# Designing a minibinder for the arginine strand and helical face of a mussel fatty acid-binding protein

One arginine gives this site its character. It lies on a strand of the target, an adipocyte-like fatty acid-binding protein from the mussel *Mytilus*, and three side chains of the 64-residue starting minibinder bond to it. Everything here is computed, not measured: the structures are predicted, and each effect on binding is a structure prediction model's own judgement of the interface.

Target sequence: MATDEMKSKFEGKWKLYKNDNIDAFFSDVGVNFLVRKMIAAGSPTQTITINDDSVKIDVDAGFRKREDVVKLNVEEDKTTENGEPGKMMATYEDGKIKFVQTPNDPKSTVTTMIREREGEELVLVMIRHKNPEIVAKRWFKRL
Starting binder sequence: MTFKEIQKFFEENKEEFEELFEAAMAGNEEAAQELMRRVFEKDPAVGERLFSLATQSSAAEKGK

This is the structural model for those sequences.
Amino acid sequence: MATDEMKSKFEGKWKLYKNDNIDAFFSDVGVNFLVRKMIAAGSPTQTITINDDSVKIDVDAGFRKREDVVKLNVEEDKTTENGEPGKMMATYEDGKIKFVQTPNDPKSTVTTMIREREGEELVLVMIRHKNPEIVAKRWFKRL
Amino acid sequence: MTFKEIQKFFEENKEEFEELFEAAMAGNEEAAQELMRRVFEKDPAVGERLFSLATQSSAAEKGK
């Protein structure tokens, strides 16, 4: 039931085509200008596959591919995007897929990544709990 | 791998990457792809870190 809903909403092939506030978000992370511009210049494809107990995201950036499988409702050890050791908790709540990344270092901020549908598009919403007013978004169109 | 180490990597290799970076920022998608391919060839750890940041994904390896 929840799995069928997730499949309907999120399964498929999605191509990044638009960003909002990504520079401010990664500046707050501590990423330098060069790297922030490289992040903004990419247009990767994400292929999402939904199973009863996991979300698989296959990323294709052309020059390189990566498979990422995240268990639902199970806390896993997982390196954060900042390169810190941490935990990942993936849930499906309010019609949205949420990934909460909690660094092991309690001084570091928790980051929440939310995938939601907006019309025919998929939107990735990125929030740092330390500075939750800094919200970045990435829009993907269905291929 | 820290953001300071990534910055140092690009500073130490400025001559190699400068033209590709300029082309990529001007919208040349082939240049952007070639830039990242060369980063991975020269220093896989830097490449993996940048890829993770750019795609909101994690490498399979723990503790990197």

That arginine is target R66. Binder E48, S52 and S57 bond to it, while binder F51 packs over it and its neighbors V59, A61, F63 and R64. Elsewhere, the binder's helices lie against a greasy target helix containing L34 and M38, and its C-terminal tail begins near target R138. This design is the first incumbent, and a candidate replaces it only if predicted to bind better.

## The arginine strand and the loop beside it

When S57D is introduced into the incumbent, binding to the target is predicted to weaken. S57 sits just after the binder's third helix, where its backbone and its side chain each hydrogen-bond to target R66. Aspartate's negative charge might be expected to suit an arginine, so the contacts don't explain the loss, and the model offers no dependable placement for D57. The incumbent stays.

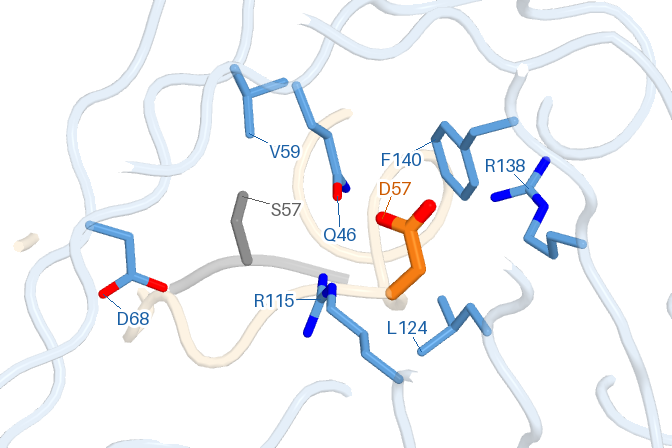
Binder S57D, with the old side chain in gray, the new one in orange and target residues including R66 and R138 in blue; the variant is laid onto the earlier design's pose. These views use one predicted model apiece and draw its polar contacts as dashes; the text goes by what most predictions agree on, which may be fewer bonds.

Quick pass on E48R with R49N, both on the third helix: the pair seems to hurt predicted binding badly. E48 forms salt bridges with target R64 and R66, and the R49 side chain hydrogen-bonds to the backbone of target E81 and N82. A likely reason is that R48 sets positive charge against two arginines. The new pose is unreliable and the edits are not separated, so the incumbent remains.

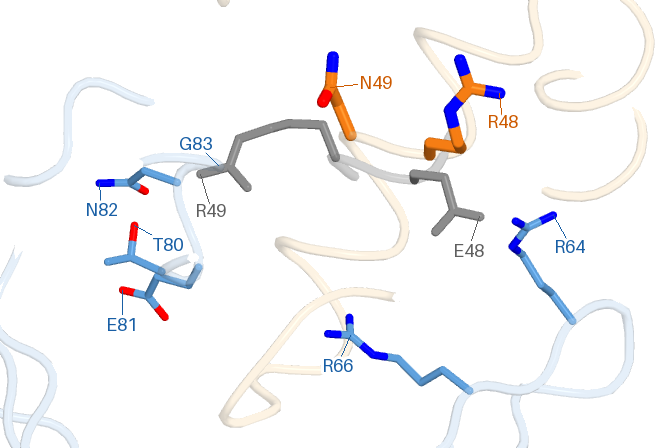
Binder E48R and R49N beside target R64, R66, E81 and N82.

## Across the three helices

The candidate carrying Q7N (first helix) and F40V (second helix) is built from the incumbent. Toward the target, it is predicted to be neither stronger nor weaker. N7 gains hydrogen bonds to target G30 and N32, where Q7 had little contact. V40 still touches target F63 but loses R64, and small contacts shift elsewhere. Gains and losses may simply cancel. The incumbent is kept.

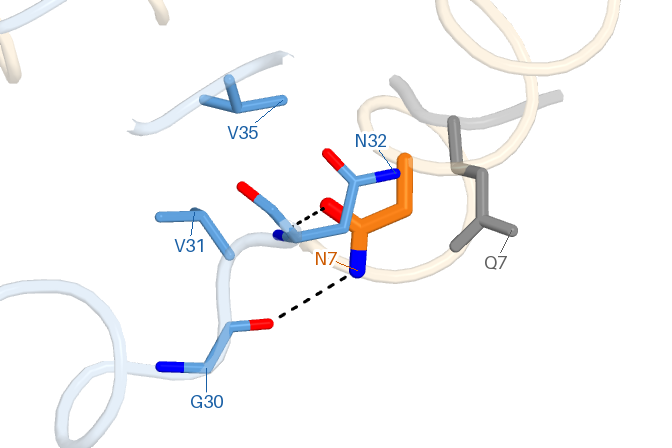
Binder Q7N near target G30, V31, N32 and V35.

When E48D, T55V and K64R are introduced together, binding to the target is predicted to weaken. E48 and T55 are on the third helix, the latter packing on target P44 and V59; K64, at the tail's end, has no steady contact. Aspartate keeps the negative charge but is shorter, which may cost reach toward R64 and R66. No reliable pose tests this, and the incumbent holds.

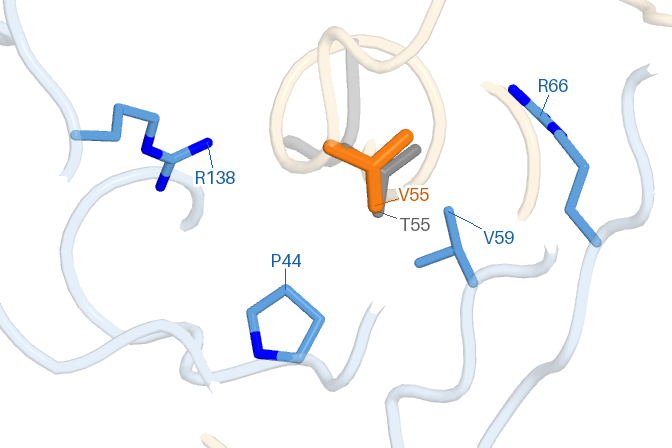
Binder T55V near target P44, V59, R66 and R138.

Quick pass on A32L, on the second helix: it seems to help binding, by prediction. A32 has no steady target contact, whereas L32 packs on target A41, at the end of the target's helical segment. Added greasy surface is the probable benefit, and here a single substitution accounts for the gain. This candidate becomes the incumbent.

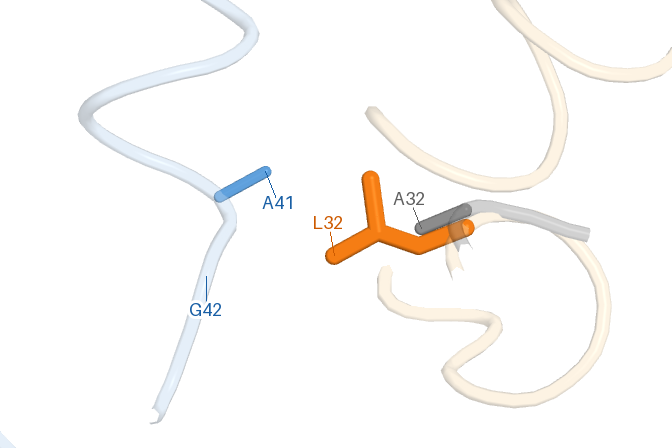
Binder A32L beside target A41 and G42.

## The greasy helix, the aromatic center and the tail

The candidate with F10R, F40M and Q56I is built from the new incumbent. Toward the target, it is predicted to be much the weaker binder. F10 packs on target L34 and M38, F40 on F63 and R64, and Q56 on M113, L124 and M126 while hydrogen-bonding to R138. Placing charged R10 against greasy residues is a plausible cost, but the three changes can't be told apart and their pose is uncertain. The incumbent stands.

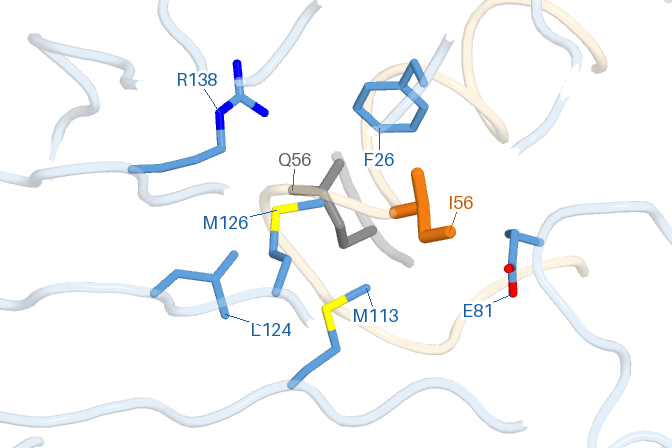
Binder Q56I near target M113, L124, M126 and R138.

When F51W is introduced into the incumbent, binding to the target is predicted to weaken greatly. F51, at the heart of the third helix, packs on target V59, A61, F63, R64, K65 and R66. Tryptophan is also aromatic, so its extra bulk is the likelier problem, though its placement is not dependable. The incumbent is unchanged.

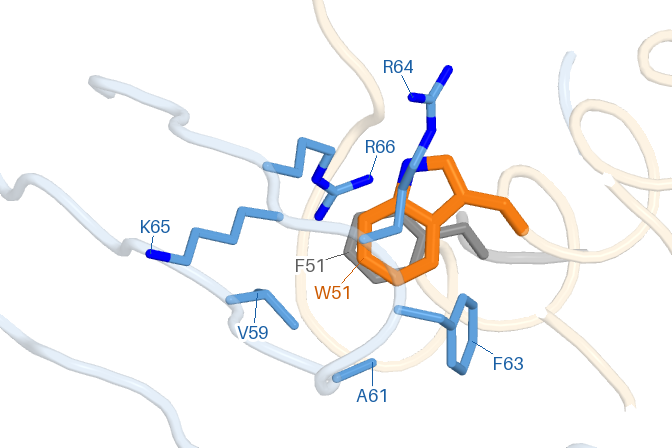
Binder F51W over target V59, A61, F63, R64, K65 and R66.

Quick pass on I6V with S57W: the pair seems to hurt predicted binding. V6, on the first helix, packs on target V35. W57 spreads over target P44, Q46, V59, L124, R138 and F140, but both S57 bonds to R66 disappear, as does the one from binder S52. Lost polar contact with R66 may outweigh the new packing. The incumbent is retained.

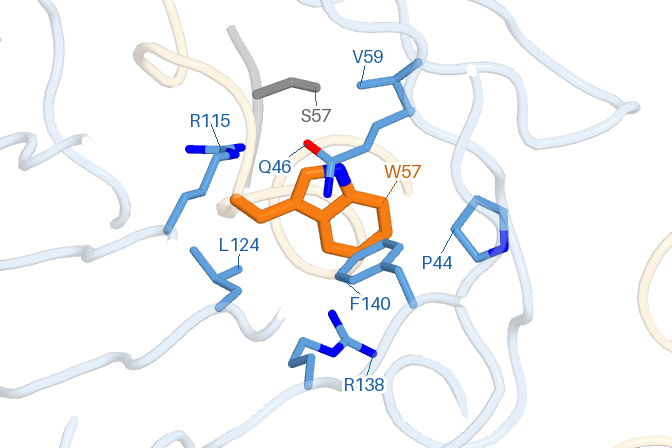
Binder S57W among target P44, V59, L124, R138 and F140, with the old binder laid onto the new pose.

## The third helix and its neighbors

The candidate with S52G and L53N is built from the incumbent. Toward the target, it is predicted to be far weaker. S52 hydrogen-bonds to target R66, and L53 packs on F26 and I39. Glycine has no side chain to bond with, and asparagine is polar where leucine was greasy; either could contribute, but the pose is unclear and the pair is not separated. The incumbent remains in place.

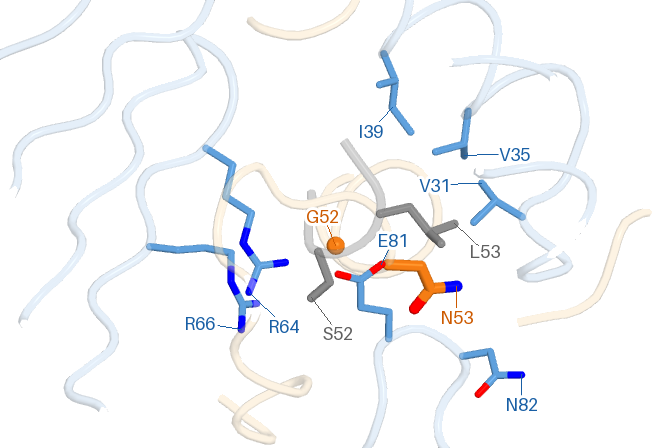
Binder S52G and L53N near target I39, R64, R66 and N82.

When R37K and F40R are introduced into the second helix, binding to the target is predicted to weaken. K37, like R37, makes only slight contact with target F63. R40 still packs on F63 and R64, but now brings positive charge close to R64, and that repulsion is a reasonable explanation. The incumbent carries on.

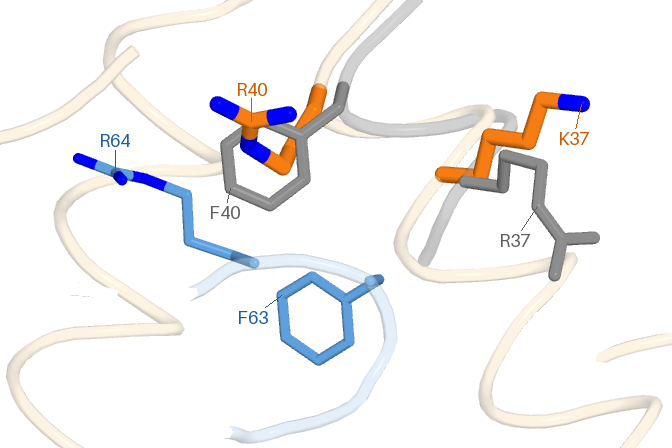
Binder R37K and F40R beside target F63 and R64.

Quick pass on F10M, F51E and E61R: together they seem to hurt predicted binding severely. F10 and F51 have the packing roles already described, while E61, in the tail, has no steady contact. E51 swaps an aromatic ring for a charged group amid target V59, A61 and F63, a likely but unisolated cause. The new side chains are not placed reliably. The incumbent survives.

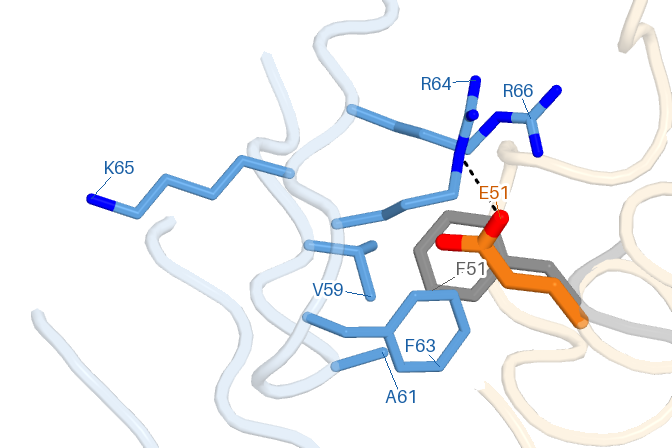
Binder F51E among target V59, A61, F63, R64, K65 and R66.

## The A41 end and the tail

The candidate with A24V (first helix) and A60P (tail) is built from the incumbent. Toward the target, it is predicted to be the stronger binder. Neither new side chain does much directly: V24 only grazes target A41, as A24 did, and P60 comes just within reach of R66. Instead, binder M25 gains F33, L32 gains M38 and L53 gains V31. The contacts don't show which edit matters. The pair is carried forward.

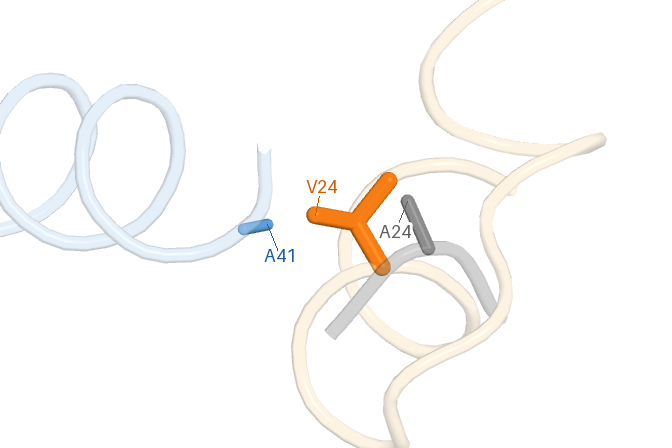
Binder A24V beside target A41.

When Q56Y is introduced into this new incumbent, binding to the target is predicted to weaken. Y56 packs on target F25, F26, E81, T111, M113 and M126 and hydrogen-bonds to E81. It gives up Q56's hydrogen bond to R138 and its contact with L124, while T55 and S58 each lose a backbone hydrogen bond. Tyrosine's bulk may disturb these neighbors. The incumbent stays put.

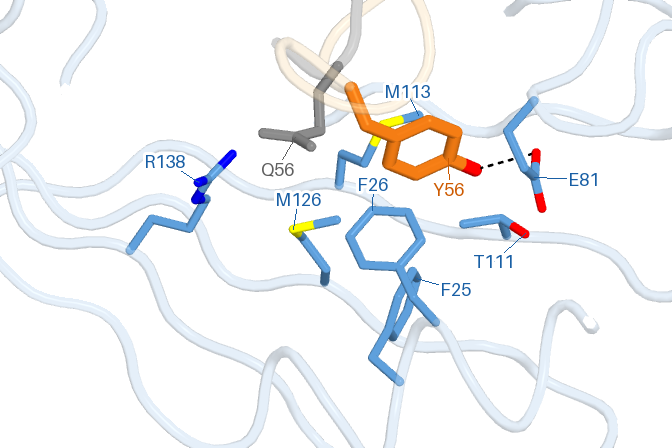
Binder Q56Y among target F26, E81, M113, M126 and R138.

Quick pass on F40Y with A54I: the pair seems to help predicted binding. Y40 keeps F40's packing on target F63 and R64. On the third helix, I54 keeps A54's contact with I39 and its backbone hydrogen bond to R138, and adds packing on M38. Binder E29 also gains a hydrogen bond to the backbone of S43. Larger greasy surface at position 54 may contribute, though the edits are not separated. Both enter the incumbent.

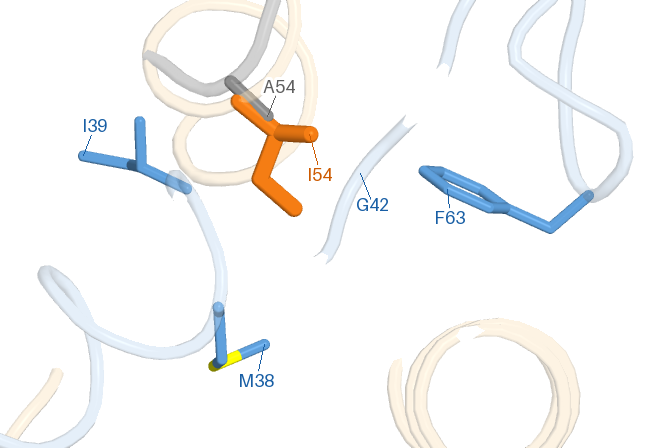
Binder A54I near target M38, I39, G42 and F63.

## The second helix and the tail strand

The candidate with Y40H and A59E is built from the incumbent. Toward the target, it is predicted to be the weaker binder. H40 keeps target R64 but loses F63. E59, in the tail, loses a backbone-to-backbone hydrogen bond with T79 and most of its contact with R66. Lost contact at both sites may explain the result, without showing which counts more. The incumbent is not replaced.

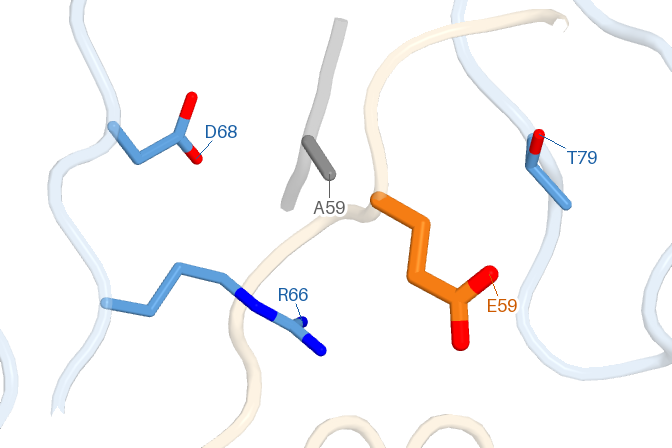
Binder A59E near target R66, D68 and T79.

When S58Y and E61Y are introduced into the tail, binding to the target is predicted to stay essentially unchanged. Y58 trades a hydrogen bond with target D68 for one with E81, and packs on M88 and Q101. Y61 keeps E61's packing on D77, K78 and P85 but loses its hydrogen bonds to the backbone of T79 and G86. New packing may offset lost polar contacts. The incumbent is kept again.

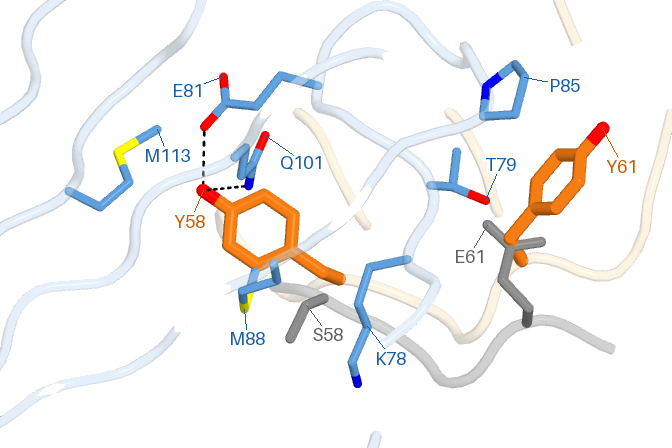
Binder S58Y and E61Y among target K78, E81, P85, M88 and Q101.

Quick pass on E29I with L32M, on the second helix: the pair seems to hurt predicted binding. I29 has no steady contact, whereas E29 hydrogen-bonds to the backbone of target S43. M32 still packs on M38 but loses A41. Isoleucine cannot supply the missing hydrogen bond, a probable part of the cost. The incumbent goes forward unaltered.

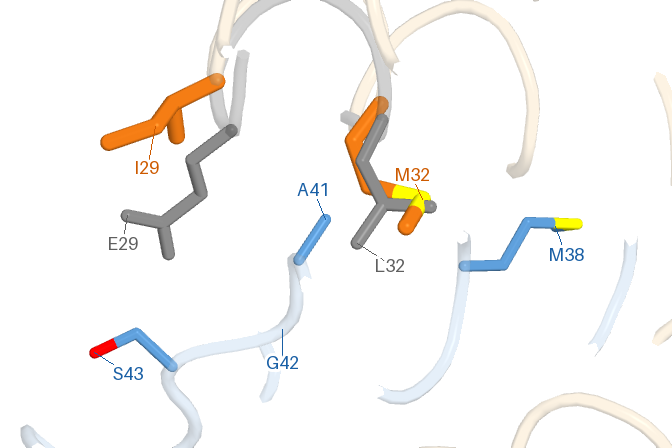
Binder E29I and L32M near target M38, A41 and S43.

The candidate with F10L, R49T and E61V is built from the incumbent. Toward the target, it is predicted to be the stronger binder. L10 keeps target L34 but not M38; T49 keeps G83 but loses a hydrogen bond to the backbone of N82; V61 keeps D77 and K78 but drops its hydrogen bonds. Small gains appear at F3, Q7 and M25, yet the contacts don't clearly explain the improvement. All three substitutions are adopted.

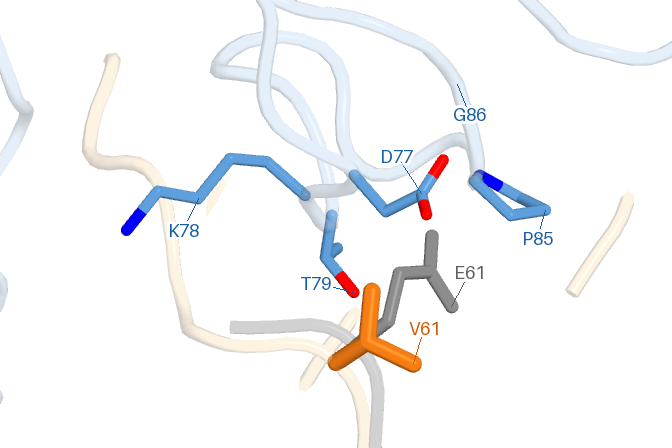
Binder E61V near target D77, K78, T79, P85 and G86.

## The complete interface

This last candidate is the best design overall, predicted to bind far better than the starting design. It carries F10L, A24V, A32L, F40Y, R49T, A54I, A60P and E61V.

Final binder sequence: MTFKEIQKFLEENKEEFEELFEAVMAGNEEALQELMRRVYEKDPAVGETLFSLITQSSAPVKGK

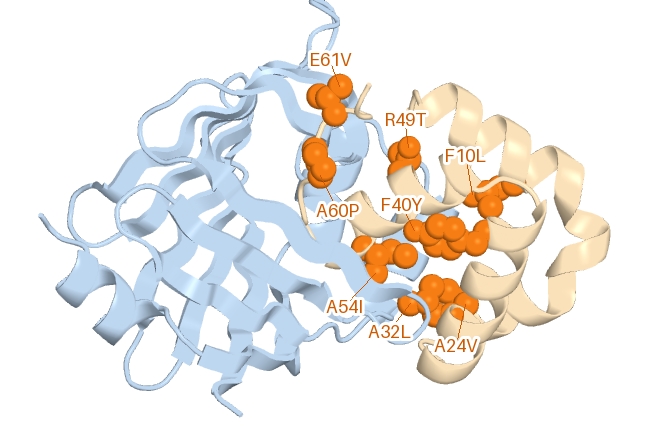
The whole final complex, with the target in pale blue, the binder in pale orange and the side chains that differ from the start as orange spheres.

## What this target wants from a binder

The predictions favor a phenylalanine at binder position 51, over target F63 and the arginine strand: tryptophan alone is costly, and glutamate fares badly in company. Around R66, they favor keeping E48, S52 and S57. Both replacements tried at 57 lose, while the evidence at 48 and 52 comes only from grouped edits.

Against the target's helix, greasy side chains suit best. Leucine at 32 is the clearest case, since it helps alone; leucine at 10 and isoleucine at 54 appear only in groups that improve. Position 40 seems to prefer an aromatic ring, tentatively, as valine is tolerated alongside Q7N. At 56, glutamine, which reaches R138, is favored over tyrosine.

Positions 49 and 61 look more forgiving, since each gives up hydrogen bonds in a group that still improves. The things to avoid are positive charge facing R64 and R66, extra bulk at 51, and trading away the polar contacts with R66 for more packing.